The target is a protein of the polyketide cyclase/dehydrase/lipid transport family, from Micrococcales bacteria.

Target sequence: MKFPRPTAARINVSGDAAPDIVWQRYITPATWSSWSPQIRSVDYPHRTIRAGTAGMVHAIGGVRVPFRIEQVDPDERRWVWAVKPLGLSMRLVHTVEDQAAGSRTGLEVSGPPLVVHGYALASAVALHRLVRR

The starting design, a 74-residue minibinder: DEEKEFLESIAKKLVKSMKKSGFKASYEVKKVGDNIIVILTLTAKEGDKVQRLTSVMVFRDGDLIKPKFYFEIN

The target's site runs along a helix, with a largely hydrophobic stretch from L114 through L121 to V125 and a polar, basic end formed by H128, R129 and R132. Target loop residues P37, Q38, I60 and L86 lie alongside. The binder meets this surface with a helix, a loop and a sheet. All structures and binding effects here are computational predictions, not measurements, and may be mistaken.

## Mutant 1

Binder helix residue S17 has no steady target contact, K20 grazes target I60, and L53 in strand 3 rests on target L121. Is the mutant with S17->L, K20->E and L53->A worth pursuing for binding?

Yes, it is predicted to bind far better, and all three substitutions carry forward. L17 reaches target L86, E20 brushes target I60 and G61, and A53 still meets L121. Binder L7, F23 and L40 gain contacts with target L114, P37 and L121, respectively. A new hydrophobic patch and a closer-fitting sheet may both contribute.

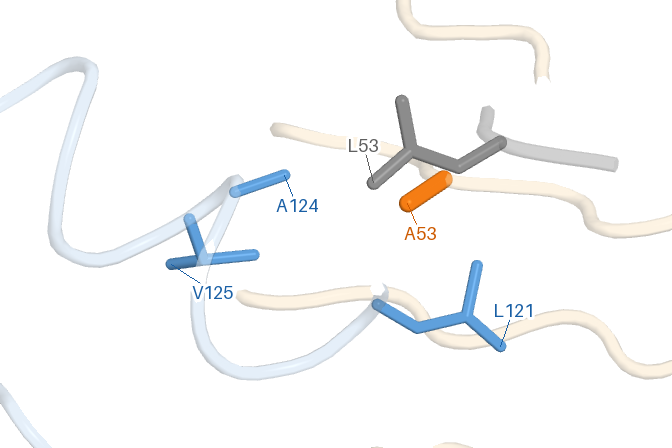
L53->A near target L121, A124 and V125, with the old side chain gray, the new one orange and target residues blue. Dashes in these pictures mark polar contacts in a single prediction; the text counts only contacts that most of the models share.

## Mutant 2

In the binder's sheet, A44 touches target V125, and M57 touches target L114 and H117. Would A44->Y with M57->V hurt how this binder sticks to the target?

Yes, it is predicted to hurt badly. Y44 adds target P37, but V57 loses L114. Binder F23 gives up P37, while binder K45 and E46 lose a backbone hydrogen bond and packing, respectively, with target R129. The bulky tyrosine may displace its neighbors.

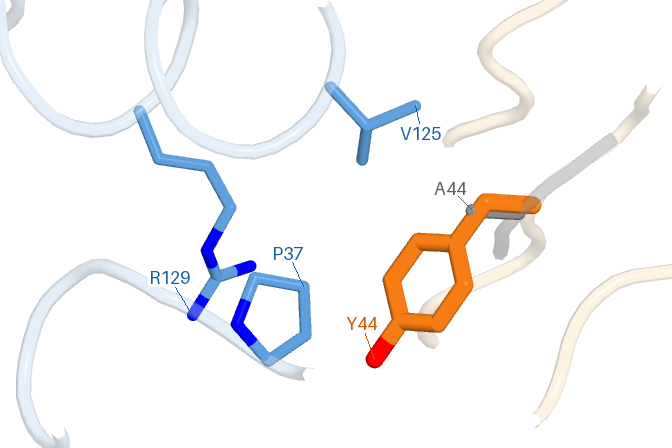
A44->Y with target P37, V125 and R129.

## Mutant 3

Binder helix residue L14 lies against target L114 and V115, and L17 against target L86. F71 in strand 4 covers target A124, V125 and H128. How do L14->I, L17->K and F71->L affect affinity?

Predicted affinity falls sharply. I14 loses V115, K17 stays on L86, and L71 trades V125 and H128 for target V13. Thinner coverage of the target helix and a charge beside a leucine are both plausible costs.

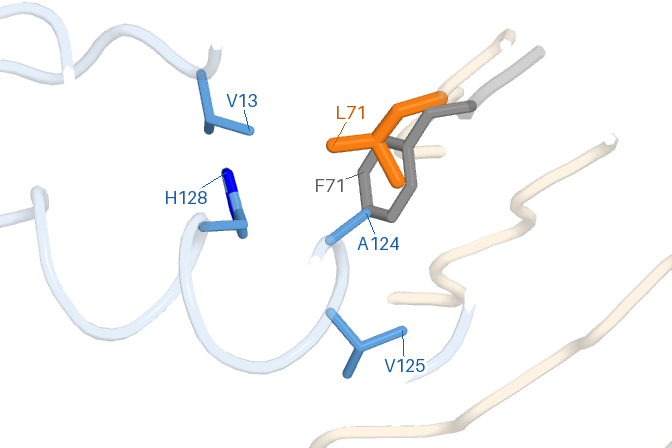
F71->L with target V13, A124, V125 and H128.

## Mutant 4

Binder K49 in strand 3 has no lasting target partner, while F69 in strand 4 sits among target I11, L121 and A124. Is binding diminished by K49->E with F69->R?

Yes, predicted binding is greatly diminished. No reliable bound arrangement emerges, so the new contacts are unknown. Arginine would put a charge among nonpolar side chains, a likely source of trouble.

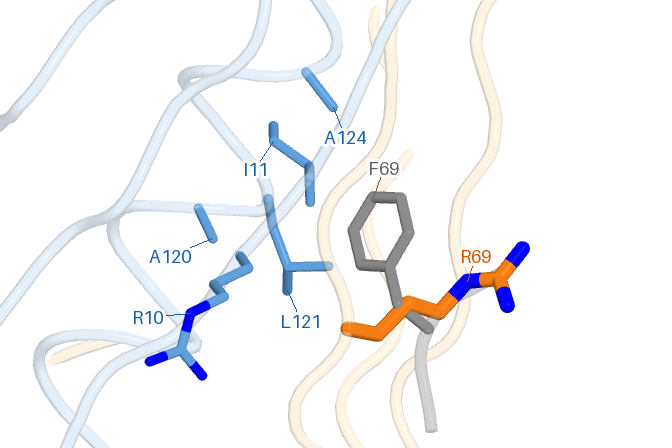
F69->R, laid onto the earlier design's pose, with target R10, I11, A120, L121 and A124.

## Mutant 5

Binder helix residue E3 touches target M1, and loop residue F23 spans target P37, Q38, A122 and V125. Do E3->Q and F23->M weaken the interaction?

Yes, the modelled interaction weakens. Q3 only skims target K2, M23 keeps just Q38, and binder L40 and S55 come off target L121. Methionine probably cannot bridge the target's loop and helix as the broad ring does.

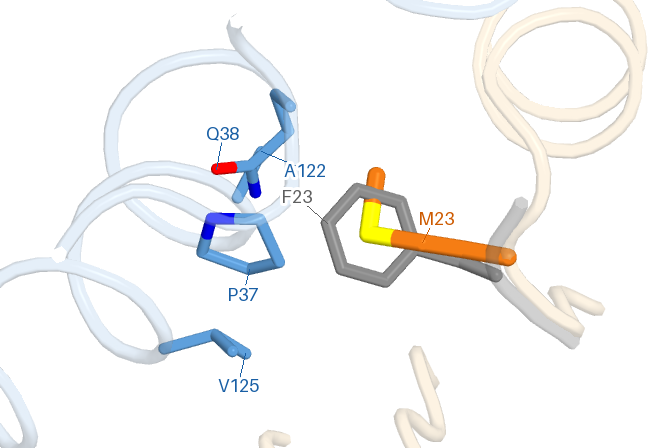
F23->M with target P37, Q38, A122 and V125.

## Mutant 6

Binder V38 in strand 2 meets target L114, loop residue D61 grazes target K2, and F71 covers target A124, V125 and H128. With V38->F, D61->L and F71->L, does the binder retain less affinity than the best design so far?

Yes, it is expected to retain much less, and its placement becomes uncertain. F38 may crowd L114. F71->L also appeared in mutant 3, though neither mutant isolates it.

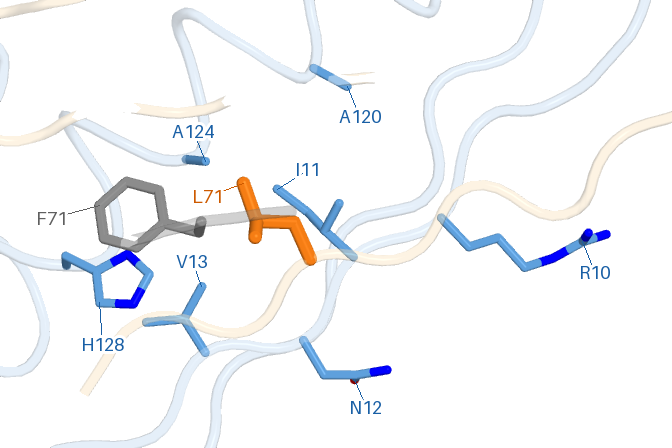
F71->L, laid onto the earlier design's pose, with target R10, I11, N12, V13, A120, A124 and H128.

## Mutant 7

Binder helix residue L7 touches target L114, and L42 in strand 2 rests on target L121 and A122. Is the mutant with L7->V and L42->Y worth pursuing?

No, it is predicted to bind far worse, with no dependable pose. Tyrosine may be too large and polar for the middle of the hydrophobic face, and valine may fall short of L114.

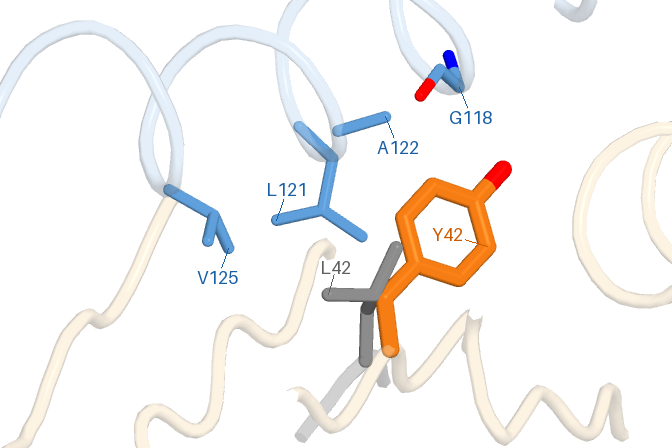
L42->Y with target G118, L121, A122 and V125.

## Mutant 8

In binder strand 3, K49 lacks a steady partner and M57 lies on target L114 and H117. Would K49->E with M57->V hurt binding?

No, it is predicted to help, and this becomes the best design so far, with both substitutions carried forward. E49 forms a hydrogen bond to target H128 and a salt bridge with R132, while V57 keeps methionine's partners. Binder S55 gains a hydrogen bond to the target H117 backbone, and Q51 and I73 settle against target H128, though some packing is lost, including binder F23 on target V125.

An acid likely suits the basic end better than lysine does. In hindsight, A44->Y and F69->R are the likelier culprits in mutants 2 and 4.

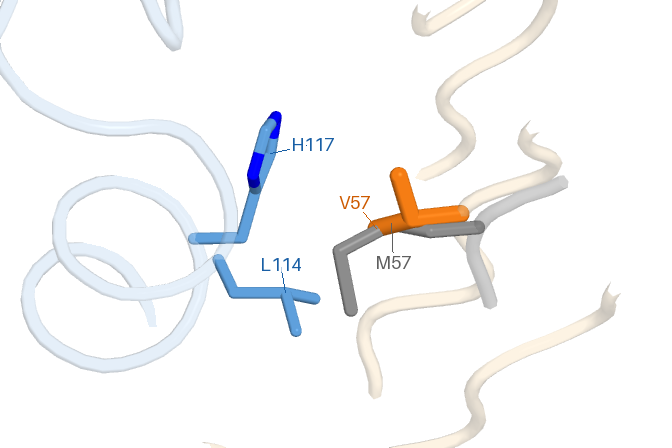
M57->V with target L114 and H117.

## Mutant 9

Binder helix residues E2 and S21 brush target M1 and I60, respectively. Q51 in strand 3 lies against target V125 and H128 and hydrogen-bonds to R129. What do E2->L, S21->I and Q51->F do to affinity?

Computed affinity decreases. L2 still only brushes M1, I21 reaches target Q38 and V63, and F51 adds target A124. However, the hydrogen bond to R129 disappears, as does that from binder E49 to target H128. The added packing apparently does not repay these polar losses.

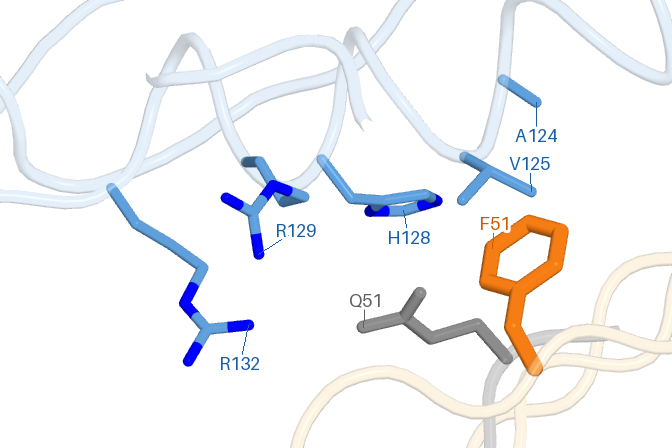
Q51->F with target A124, V125, H128, R129 and R132.

## Mutant 10

Binder E46 in strand 2 forms salt bridges with target R129 and R132, and S55 in strand 3 hydrogen-bonds to the target H117 backbone. Is binding diminished by E46->T with S55->F?

Yes, severely in the prediction, which finds no trustworthy pose. Threonine cannot supply the negative charge, and phenylalanine probably lacks room where serine approaches the target backbone. Either could be responsible.

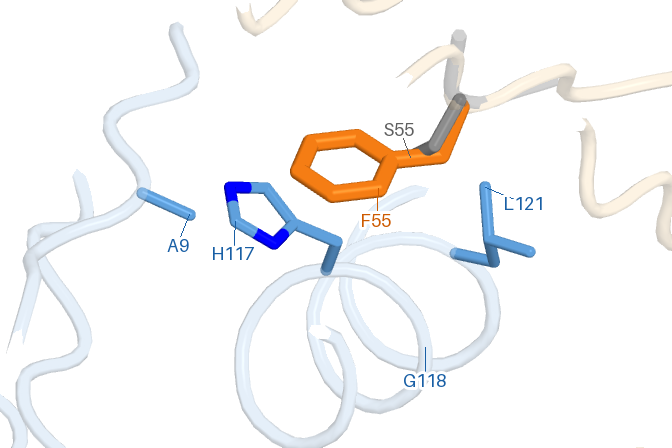
S55->F, laid onto the earlier design's pose, with target A9, H117, G118 and L121.

## Mutant 11

In the binder's sheet, L42 contacts target L121 and A122, and F71 contacts target A124, V125 and H128. Do L42->K and F71->M weaken the interaction?

Yes, it is predicted to weaken greatly, and the binder cannot be placed reliably. Burying lysine's charge against the hydrophobic helix is probably costly, and losing the ring at 71 may add to that.

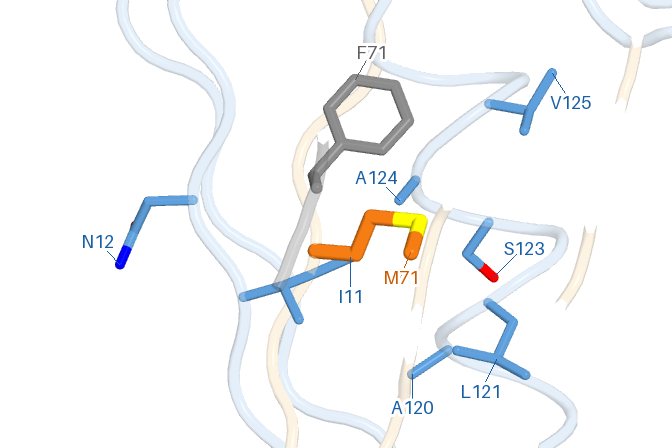
F71->M, laid onto the earlier design's pose, with target I11, N12, A120, L121, S123, A124 and V125.

## Mutant 12

Binder F23 now touches target P37, Q38 and A122, while E46 pairs with target R129 and R132. Does the mutant with F23->L and E46->W retain less affinity than the best design so far?

Yes, it is computed to retain less. L23 keeps P37 and Q38 but misses A122. W46 lies against both arginines without forming salt bridges. Shorter reach and lost charge pairing may each contribute.

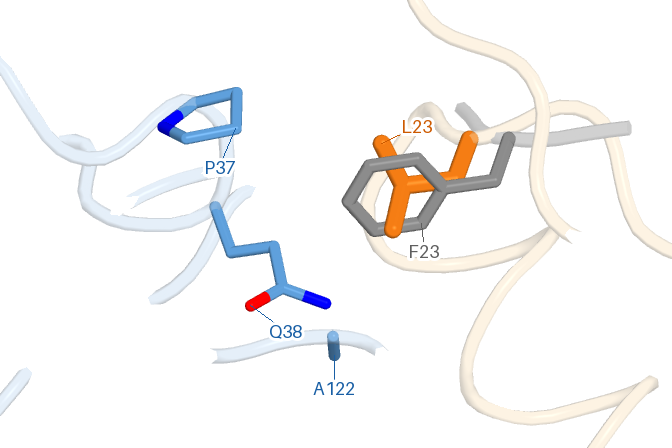
F23->L with target P37, Q38 and A122.

## Mutant 13

Binder E2 grazes target M1, loop residue D61 now has no steady contact, and L64 in strand 4 skims target T7, P113 and H117. Is the mutant with E2->S, D61->E and L64->K worth pursuing?

No, predicted binding is far worse, with no settled pose. Such light contacts do not explain so large a loss.

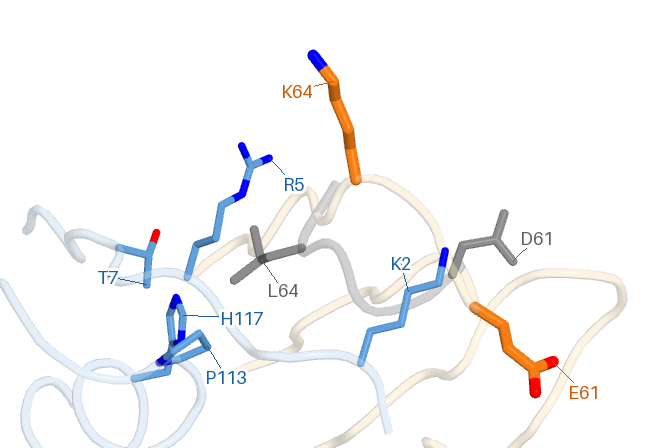
L64->K and D61->E, laid onto the earlier design's pose, with target K2, R5, T7, P113 and H117.

## Mutant 14

In the binder's helix, E2 brushes target M1 and F6 rests on it. I73 in strand 4 touches target H128. Would E2->A, F6->M and I73->V hurt binding?

No, the prediction shows no real effect, and the substitutions are not kept. Each new side chain retains its predecessor's partner, suggesting that these edge positions tolerate modest changes.

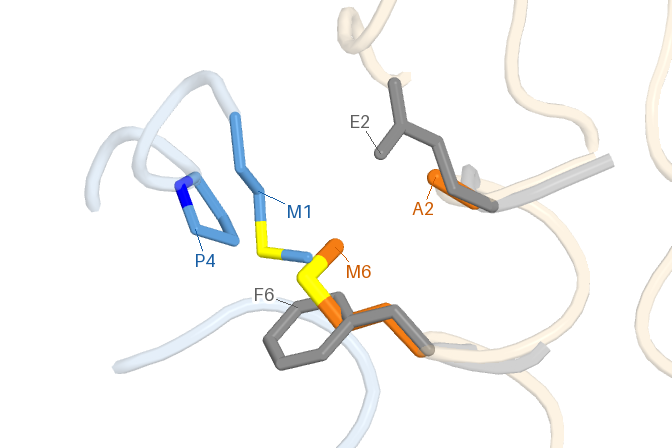
F6->M and E2->A with target M1 and P4.

## Mutant 15

Binder helix residue M18 lies over target G118, F59 in strand 3 covers target P113 and L114, and I73 meets target H128. How do M18->L, F59->L and I73->L affect affinity?

Predicted affinity drops steeply, and no reliable pose remains. All three stay hydrophobic, so shape may be the issue: leucine might fit poorly over the glycine or cover less than the ring does. The individual effects cannot be separated.

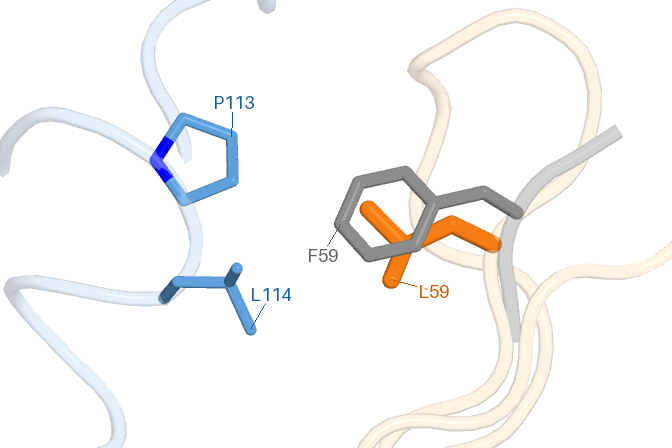
F59->L with target P113 and L114.

## Mutant 16

Binder F23 bridges target P37, Q38 and A122, while V50 in strand 3 makes no consistent contact. Is binding diminished by F23->M with V50->T?

Yes, modelled binding is much diminished. M23 again keeps only Q38, and T50 finds no partner. Binder S55 loses its hydrogen bond to target H117, and F59 loses target L114. With mutants 5 and 12, this points toward a need for the ring at 23, although T50 could affect the sheet.

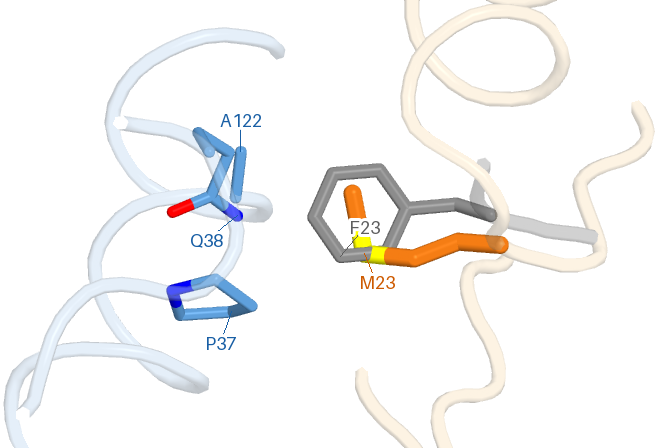
F23->M with target P37, Q38 and A122.

## Mutant 17

Binder S21 grazes target I60, S55 hydrogen-bonds to the target H117 backbone, and D63 in strand 4 has no steady partner. Do S21->A, S55->D and D63->T weaken the interaction?

Yes, the predicted interaction is far weaker and its geometry uncertain. D55 is the likeliest cause, since aspartate would bury a charge near target L121 and cannot donate a hydrogen bond as serine can.

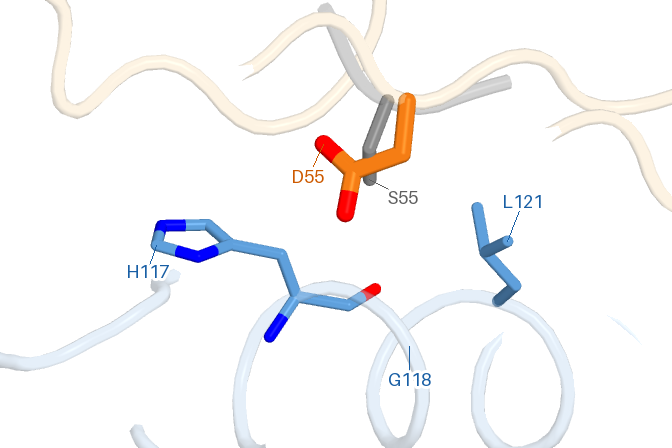
S55->D, laid onto the earlier design's pose, with target H117, G118 and L121.

## Mutant 18

In binder strand 2, A44 sits on target V125 and K45 lightly touches target R129. Does the mutant with A44->L and K45->Y retain less affinity than the best design so far?

Yes, it is predicted to retain far less. L44 adds target P37, while Y45 has no steady contact. Binder F23 loses P37, as in mutant 2, and E49 loses its hydrogen bond to target H128. A large residue at 44 seems to compete with F23 for space.

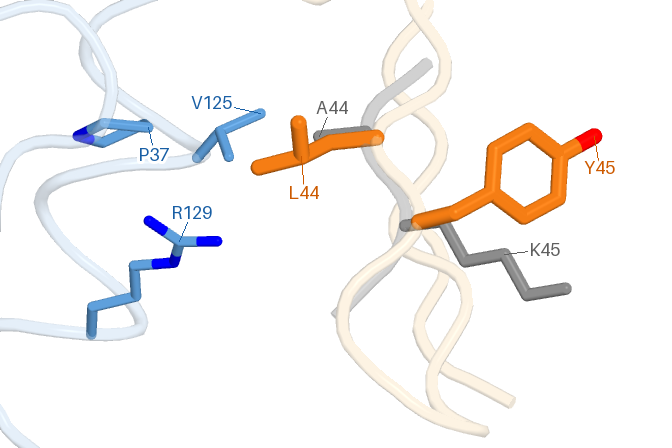
A44->L and K45->Y with target P37, V125 and R129.

## What the target wants

The best design overall is mutant 8, which carries S17->L, K20->E, K49->E, L53->A and M57->V and is predicted to bind far better than the start.

Final sequence: DEEKEFLESIAKKLVKLMKESGFKASYEVKKVGDNIIVILTLTAKEGDEVQRATSVVVFRDGDLIKPKFYFEIN

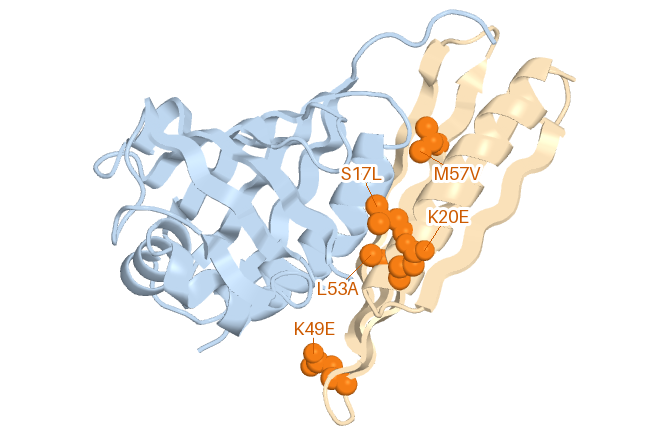
The final complex, with the target pale blue, the binder pale orange and side chains that differ from the start as orange spheres.

The predictions favor a closely fitted hydrophobic face, though every mutant combines substitutions and single-position preferences remain inferences. Binder L7, I10, L14, V38, V57 and F59 surround target L114. Binder L42, A53 and F69 cover target L121, while L17 and M18 meet target L86 and G118, respectively. Phenylalanine appears preferred at binder positions 23, 69 and 71, and perhaps 59. Small residues suit the close approaches: alanine at 44 and 53, and a hydrogen-bonding serine at 55.

At the target's basic end, the predictions favor binder glutamates at 46 and 49 and glutamine at 51, facing target H128, R129 and R132. They disfavor charge at binder positions 42, 55 and 69, added bulk at 42, 44 and 55, and trading those polar contacts for hydrophobic packing.